Substitutions in a nanobody modelled against a Streptomyces DUF6907 domain-containing protein

The target was a DUF6907 domain-containing protein from Streptomyces, possibly a single domain of it: MTEPRPITLPTVDHGEITLTCPAWCTGHTDHHPGTYRADLTHYGLEHRLTFNGSELFRLMLAQTPYADRASRDTCAYVEQSGYTGSLTPASLYDLAAGLDHAADRMREFADRLAVLLDGSSQ

The starting binder was a nanobody (VHH), numbered sequentially along its chain: QVQLQESGGGLVQAGGSLRLSCAASGNTDGIINTGWYRQAPGKEREFVAGIRGDVPAYADSVKGRFTISRDNAKNTVYLQMNSLKPEDTAVYYCAAFGLRPEGSYWGQGTQVTVSS

In silico complex, binder last:
């Protein structure tokens, strides 16, 4: 249904670069003009893993098509928050349950990524 | 959280030189490039020079006159500005960027004034 979308982005070292956004890419409206070609990155929808309204992890599909020091393959980009808390025993059990749920979500994401990569190599 | 502090701005005669410094403090993990931007009154902010690792990039208007460099031990990026022209008059901002747009940081700016 969603067609690949061409986009042209300025870079400081290679001028304007035309990319084709994969279907999962959410766009580049926040692109900054100080970007090098090697750092141009497609990001997918953010999946936030939270506990009591606070973010613990953020993950999304990512691809950096001109990477010079990392893989150019589609991958999972993961950010860990700086969450801190002083928890009661009950709250600590709640966090443990939340982490179990987050682990299920991560495994589902990993399965989706694996299918995506296998389809690309075929 | 990253904080950037510019220094080295001032008043200089045309043909003169200045060296700007941008000192970074805080957690600089995730910063992939650092650069200088400038804004003259009534104009849009424009890229001047940047450095990614050891790879510099320059706006056409400053190539050959400005040199960007980095001292990793001091977490500081320098802009050596030579052969200054009145057209270089602006507030100069240091900026540091991660891969994600929300990982960007800006200094407060330092005034550079080049007199005829």
């Amino acid at each position: 249904m969603t067609e690949p979308r061409p986009i042209t982005l300025p870079t400081v070292d290679h001028g304007e670069i035309t990319l084709t956004c994969p279907a999962w890419c959410t766009g580049h409206t926040d692109h900054h003009p100080g970007t090098y070609r090697a750092d141009l990155t497609h990001y997918g929808l953010e999946h936030r893993l939270t506990f009591n309204g606070s973010e613990l992890f953020r993950l999304m599909l990512a691809q950096t098509p001109y990477a010079d020091r990392a893989s150019r393959d589609t991958c999972a980009y993961v950010e860990q928050s700086g969450y801190t808390g002083s928890l009661t025993p009950a709250s600590l059990y709640d966090l443990a349950a939340g982490l179990d749920h987050a682990a299920d979500r991560m495994r589902e994401f990993a399965d989706r990524l694996a299918v995506l990569l296998d389809g690309s190599s075929q | 959280q990253v904080q950037l502090q510019e220094s080295g701005g001032g008043l200089v005669q045309a043909g003169g030189s200045l060296r700007l410094s941008c000192a970074a403090s805080g957690n600089t993990d995730g910063i992939i490039n650092t650069g200088w931007y400038r804004q003259a009154p009534g104009k849009e902010r424009e890229f001047v020079a940047g450095i990614r690792g050891d790879v510099p990039a320059y706006a056409d208007s400053v190539k050959g006159r400005f040199t960007i460099s980095r001292d990793n031990a001091k977490n500081t990026v320098y802009l050596q500005m030579n052969s200054l022209k009145p057209e270089d008059t602006a507030v100069y901002y240091c900026a540091a960027f991660g891969l994600r747009p929300e990982g960007s940081y800006w200094g407060q700016g330092t005034q550079v004034t080049v007199s005829s």

All structures, and every judgement that binding rose, fell or held steady, were computed rather than measured.

Round 1 tested V55I in CDR2, where V55 made a backbone hydrogen bond to target Y36. Relative to the starting design, the first incumbent, V55I left the predicted association essentially unaltered and was not kept. I55 made the same bond, which probably depended little on the side chain.

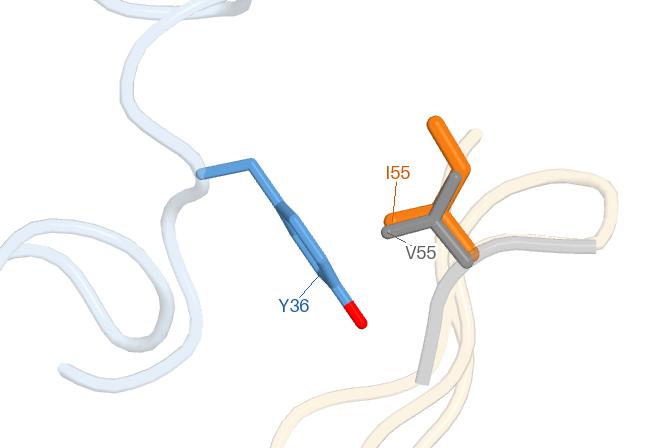
V55I beside target Y36, with the old side chain gray, the new one orange and target residues blue. Only one of the repeated predictions is pictured each time, with dashes for its possible hydrogen bonds; the text follows the consensus of the predictions, so the two can differ.

Round 2 combined N33H in CDR1 with R52K in CDR2. N33 hydrogen-bonded to the target's G34 backbone and lay against Y36. R52 packed against target Y36 and D39, bonded to Y36 through the backbone, and formed salt bridges with D39 and D68, near the like-charged R69. In brief, the predicted result was far worse, and the pair was discarded. No reliable bound structure emerged, and neither substitution could be blamed individually.

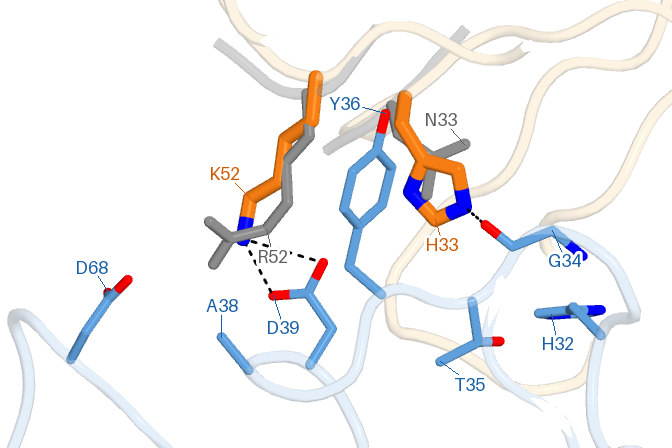
R52K and N33H, with target residues including G34, Y36, D39 and D68.

Round 3 introduced G98F in CDR3, where the glycine only grazed target H32. The G98F form was predicted to grip about as tightly as the incumbent and was set aside. The ring found no lasting partner, while binder E102 lost both its salt bridge to target R58 and its unfavorable proximity to E46, changes that may have offset each other.

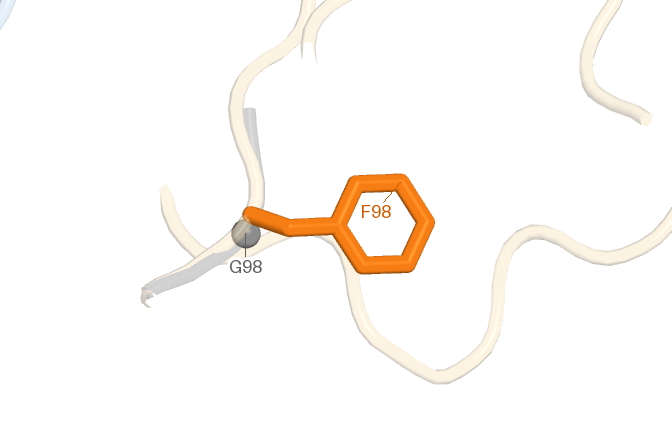
G98F, with no target residue near enough to be drawn.

Round 4 made E102D in CDR3. E102 paired with target R58 but lay near the acidic E46 and E79. When introduced, E102D had no appreciable effect on predicted binding, so glutamate stayed. The shorter aspartate kept the salt bridge and avoided the neighboring acids, an apparent relief that brought no evident benefit.

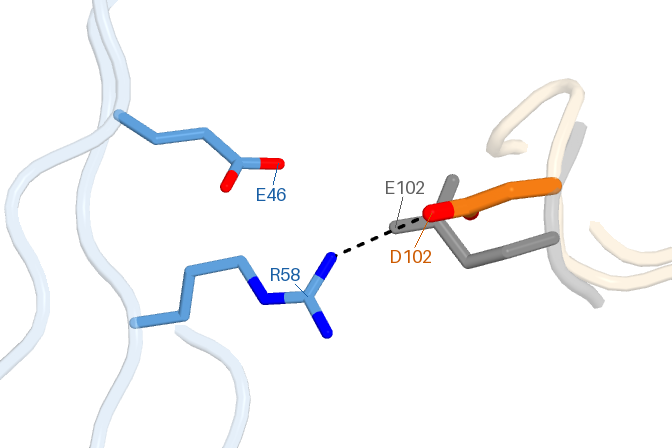
E102D with target E46 and R58.

Round 5 tested L99P in CDR3, where leucine rested against target D39. Relative to the incumbent, L99P strengthened the predicted association and was carried forward. P99 made a backbone hydrogen bond to target Y43. Binder V55 and A57 gained contacts with target Y36, while N33 lost its bond to G34. Proline restricts the backbone and may have held the loop in a shape suited to this surface.

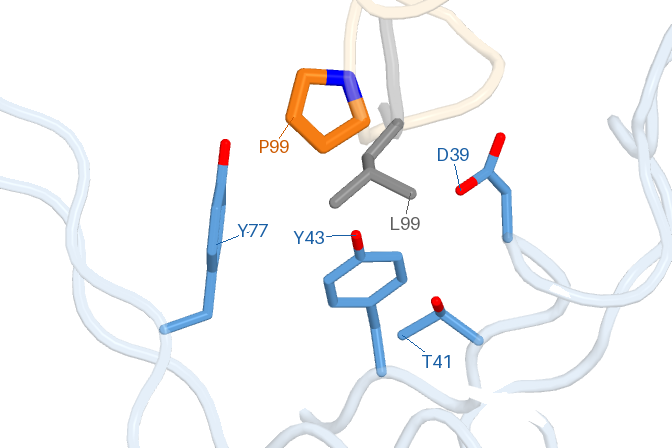
L99P with target D39, T41, Y43 and Y77.

Round 6 introduced G103H at a CDR3 position with no persistent target contact. In a word, the predicted outcome was better, and this variant became the incumbent. H103 hydrogen-bonded to target E79, although binder R100 lost its salt bridge to that residue and the new Y36 contacts of V55 and A57 disappeared. A polar side chain able to reach the acid plausibly outweighed those losses.

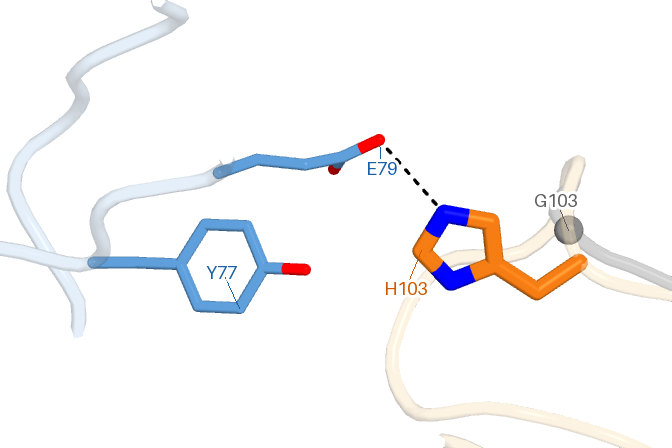
G103H with target Y77 and E79.

Round 7 made R52N, replacing the arginine that lay against target Y36 and bridged D39 and D68. The R52N form was predicted to grip far less tightly and was rejected. Asparagine still touched Y36 and hydrogen-bonded to D39, and binder A57 gained contact with target D13, but the salt bridges and the backbone bond to Y36 were gone. A short, neutral amide was probably a poor replacement for a long cation between carboxylates.

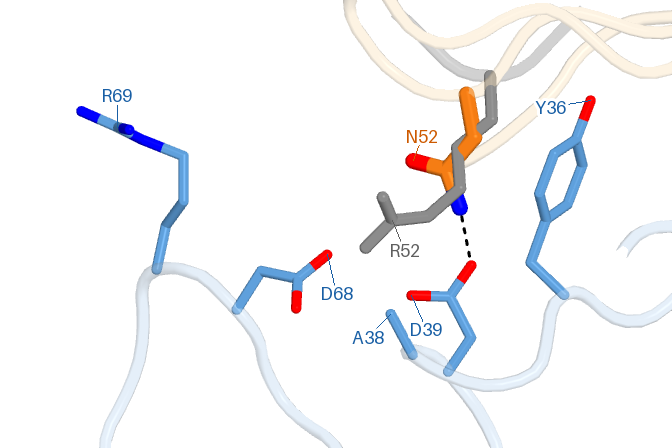
R52N with target residues including Y36, D39 and D68.

Round 8 tested R100Y in CDR3. R100 packed against target Y43, M60 and Y77 and formed a salt bridge with E46. In this binder, R100Y impaired predicted binding and was dropped. Tyrosine preserved that packing and also touched R58, but offered E46 only a hydrogen bond, and binder P99 lost contact with target Y77. This acidic patch appeared to favor positive charge as well as bulk.

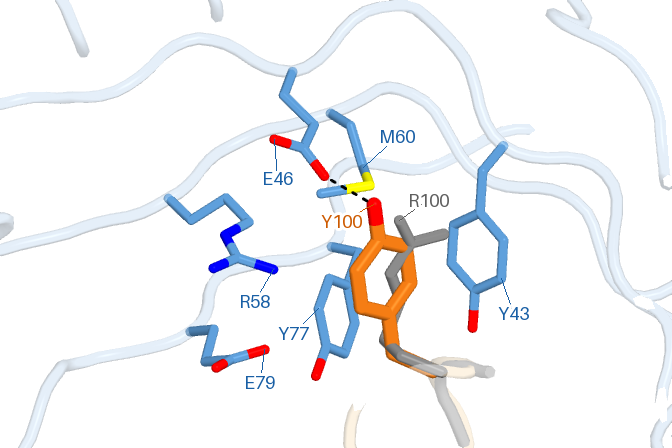
R100Y with target Y43, E46, R58, M60, Y77 and E79.

Round 9 paired R52H with F97H in CDR3. R52 still bridged target D39 and D68, and F97 leaned on target H32. Relative to the incumbent, the pair greatly weakened the predicted association and was not retained. H97 stayed against H32, while H52 kept its Y36 contacts and hydrogen-bonded to D39 and R69 without forming salt bridges. The resemblance to R52N suggested that lost charge was responsible, although this round did not separate the substitutions.

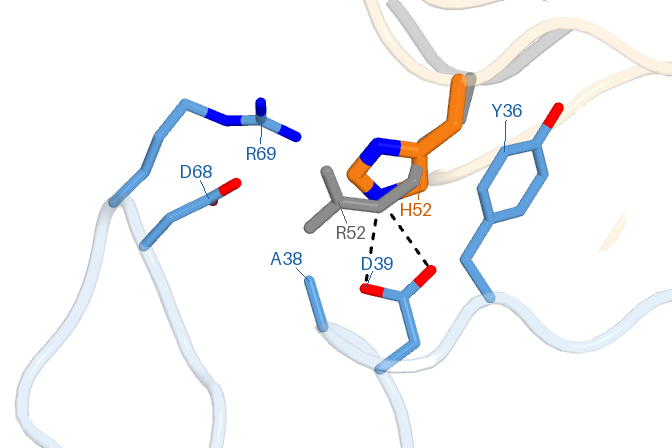
R52H with target residues including Y36, D39, D68 and R69.

Round 10 combined G30I in CDR1 with A57L in CDR2. G30 had no regular partner on the target, whereas A57 touched target V12 and Y36. Summed up, the prediction was better, and both substitutions entered the incumbent. I30 remained without steady contact, and L57 reached D13 as well as V12 and Y36. Binder G50 and I51 lost their backbone bonds to Y36, and binder Y37 lost contact with target H32. Fuller packing by leucine was a plausible explanation, but neither substitution was tested alone.

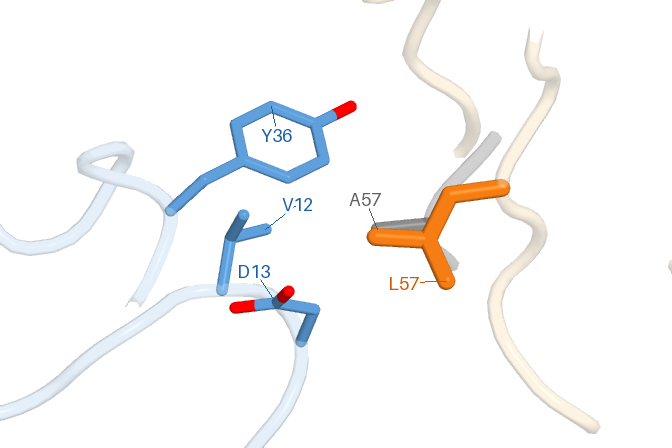
A57L with target V12, D13 and Y36.

Round 11 made L57F, exchanging the leucine that lay against target V12, D13 and Y36. The L57F form was expected to grip about as tightly, and leucine was retained. Phenylalanine touched V12 and D13 but no longer Y36, suggesting that the site accepted a larger hydrophobic group without rewarding it.

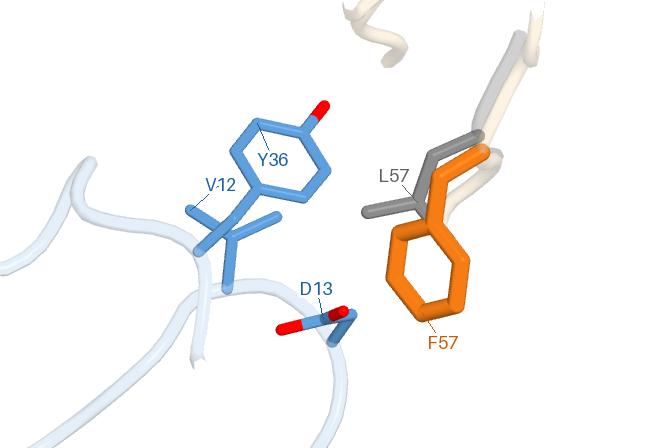
L57F with target V12, D13 and Y36.

Round 12 tested F97H alone, again replacing the ring that rested on target H32. When introduced, it had little or no effect on predicted binding and was not adopted. Histidine kept the packing and added a hydrogen bond to H32, so either ring seemed adequate. Although the incumbent had since changed, this pointed to R52H as the main liability in round 9.

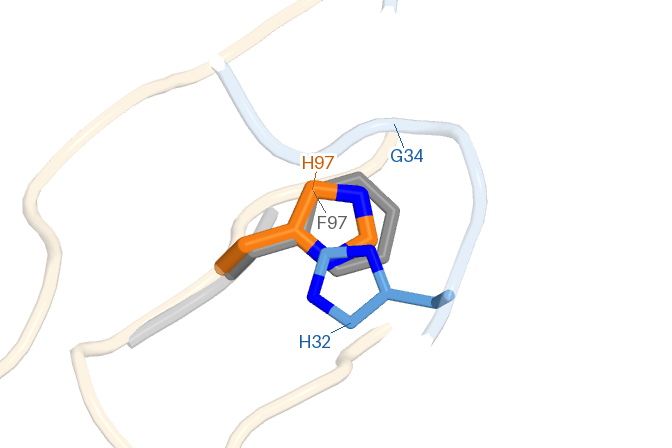
F97H with target H32 and G34.

Round 13 combined N33R with R100Y. N33 lay against target Y36, and R100 contacted target Y43, M60, Y77 and E46. Relative to the incumbent, the pair sharply weakened the predicted association and was discarded. The complex could not be modelled with confidence. R100Y alone had cost less in an earlier background, so N33R may have added to the damage.

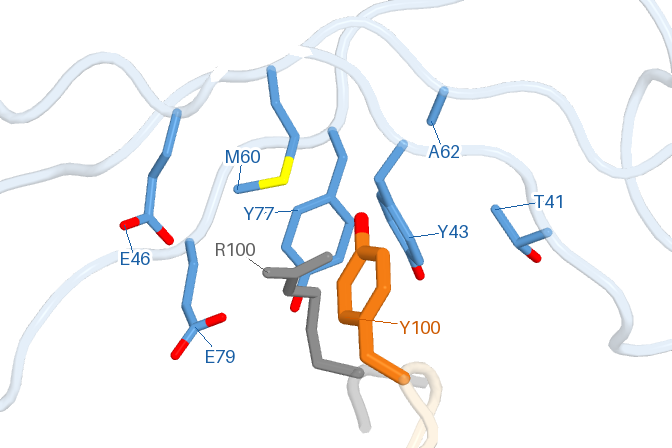
R100Y, overlaid on the earlier design's pose, with target residues including Y43, E46, M60 and Y77.

Round 14 introduced I51E in CDR2, where isoleucine only brushed target Y36. In a word, the predicted effect was neutral, and the incumbent stood. Glutamate made equally marginal contact, which probably explained why so different a side chain mattered so little.

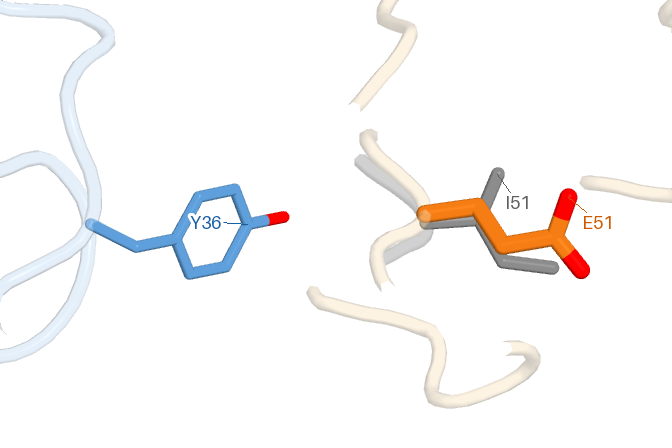
I51E beside target Y36.

Round 15 tested N33W, replacing the asparagine next to target Y36. The N33W form was predicted to grip less tightly and was rejected. Tryptophan packed against both G34 and Y36, so the contacts alone did not explain the loss. Since every replacement tried here was larger than asparagine, limited room was one possibility.

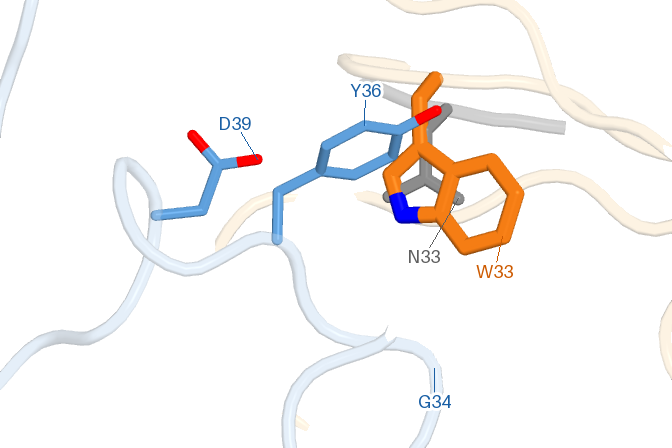
N33W with target G34, Y36 and D39.

Round 16 paired R52D with L57F. R52 bridged target D39 and D68, while L57 covered target V12, D13 and Y36. Introduced together, the substitutions severely impaired predicted binding and were dropped. No dependable binding geometry was obtained. Because L57F alone had been neutral, the likely cause was R52D, which would place a negative charge beside the target's aspartates.

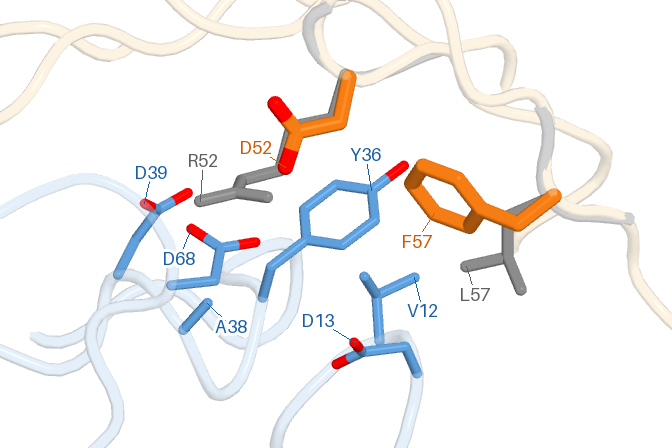
R52D and L57F, overlaid on the earlier design's pose, with target residues including V12, Y36, D39 and D68.

Round 17 combined R52W with S104N in CDR3. R52 held the same salt bridges, and S104 had no sustained target contact. Relative to the incumbent, the pair greatly weakened the predicted association and was not kept. The variant could not be placed reliably on the target. Loss of the arginine was the likelier cause, given the other results at position 52, but S104N was never tested separately.

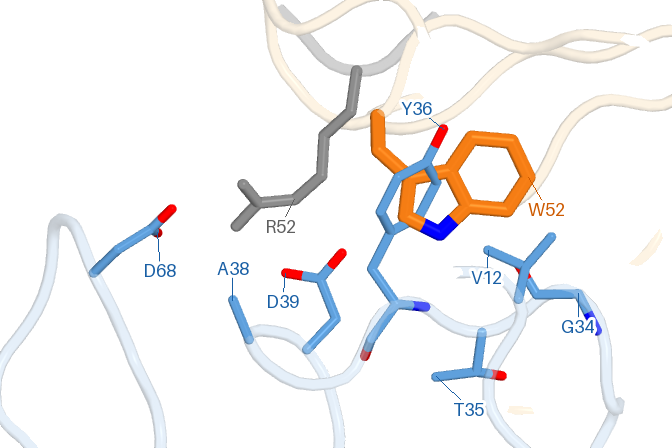
R52W, overlaid on the earlier design's pose, with target residues including Y36, D39 and D68.

The best design was the incumbent from round 10, carrying G30I, A57L, L99P and G103H. It had a confidently modelled interface and was predicted to bind far better than the start. Its sequence was: QVQLQESGGGLVQAGGSLRLSCAASGNTDIIINTGWYRQAPGKEREFVAGIRGDVPLYADSVKGRFTISRDNAKNTVYLQMNSLKPEDTAVYYCAAFGPRPEHSYWGQGTQVTVSS

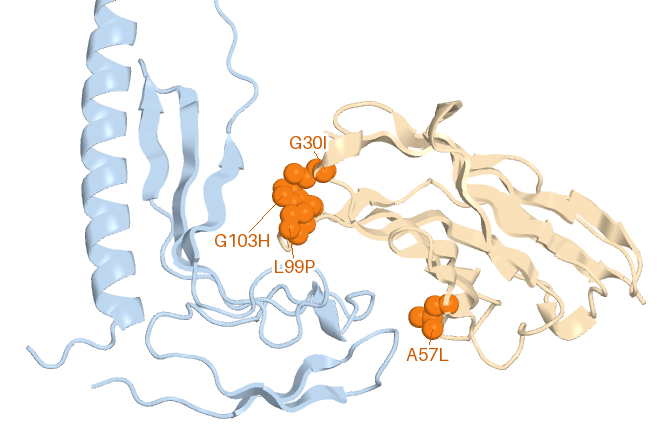
The final complex, with the target pale blue, the binder pale orange and side chains differing from the start as orange spheres.

Overall, the predictions favored binder arginines that combined packing with charge pairing: R52 against target Y36, D39 and D68, and R100 against target Y43, M60, Y77 and E46. They also favored proline at binder position 99, beside target Y43 and Y77, and histidine at 103, although its bond to target E79 was not among the final contacts. Leucine or phenylalanine suited position 57, over target V12 and D13, with the caveat that leucine arrived together with G30I. Either ring tried at 97 served against target H32, and either acid at 102 paired with target R58. Binder I32, F47 and P101, touching target D39, V12 and D30 respectively, were never varied.

The predictions argued most strongly against replacing R52, since every variant lacking it fared far worse, even the lysine variant, which also carried N33H. They also disfavored trading the charge of R100 for an aromatic ring and enlarging N33, whereas the substitutions tried at binder positions 51, 55 and 98 offered no advantage.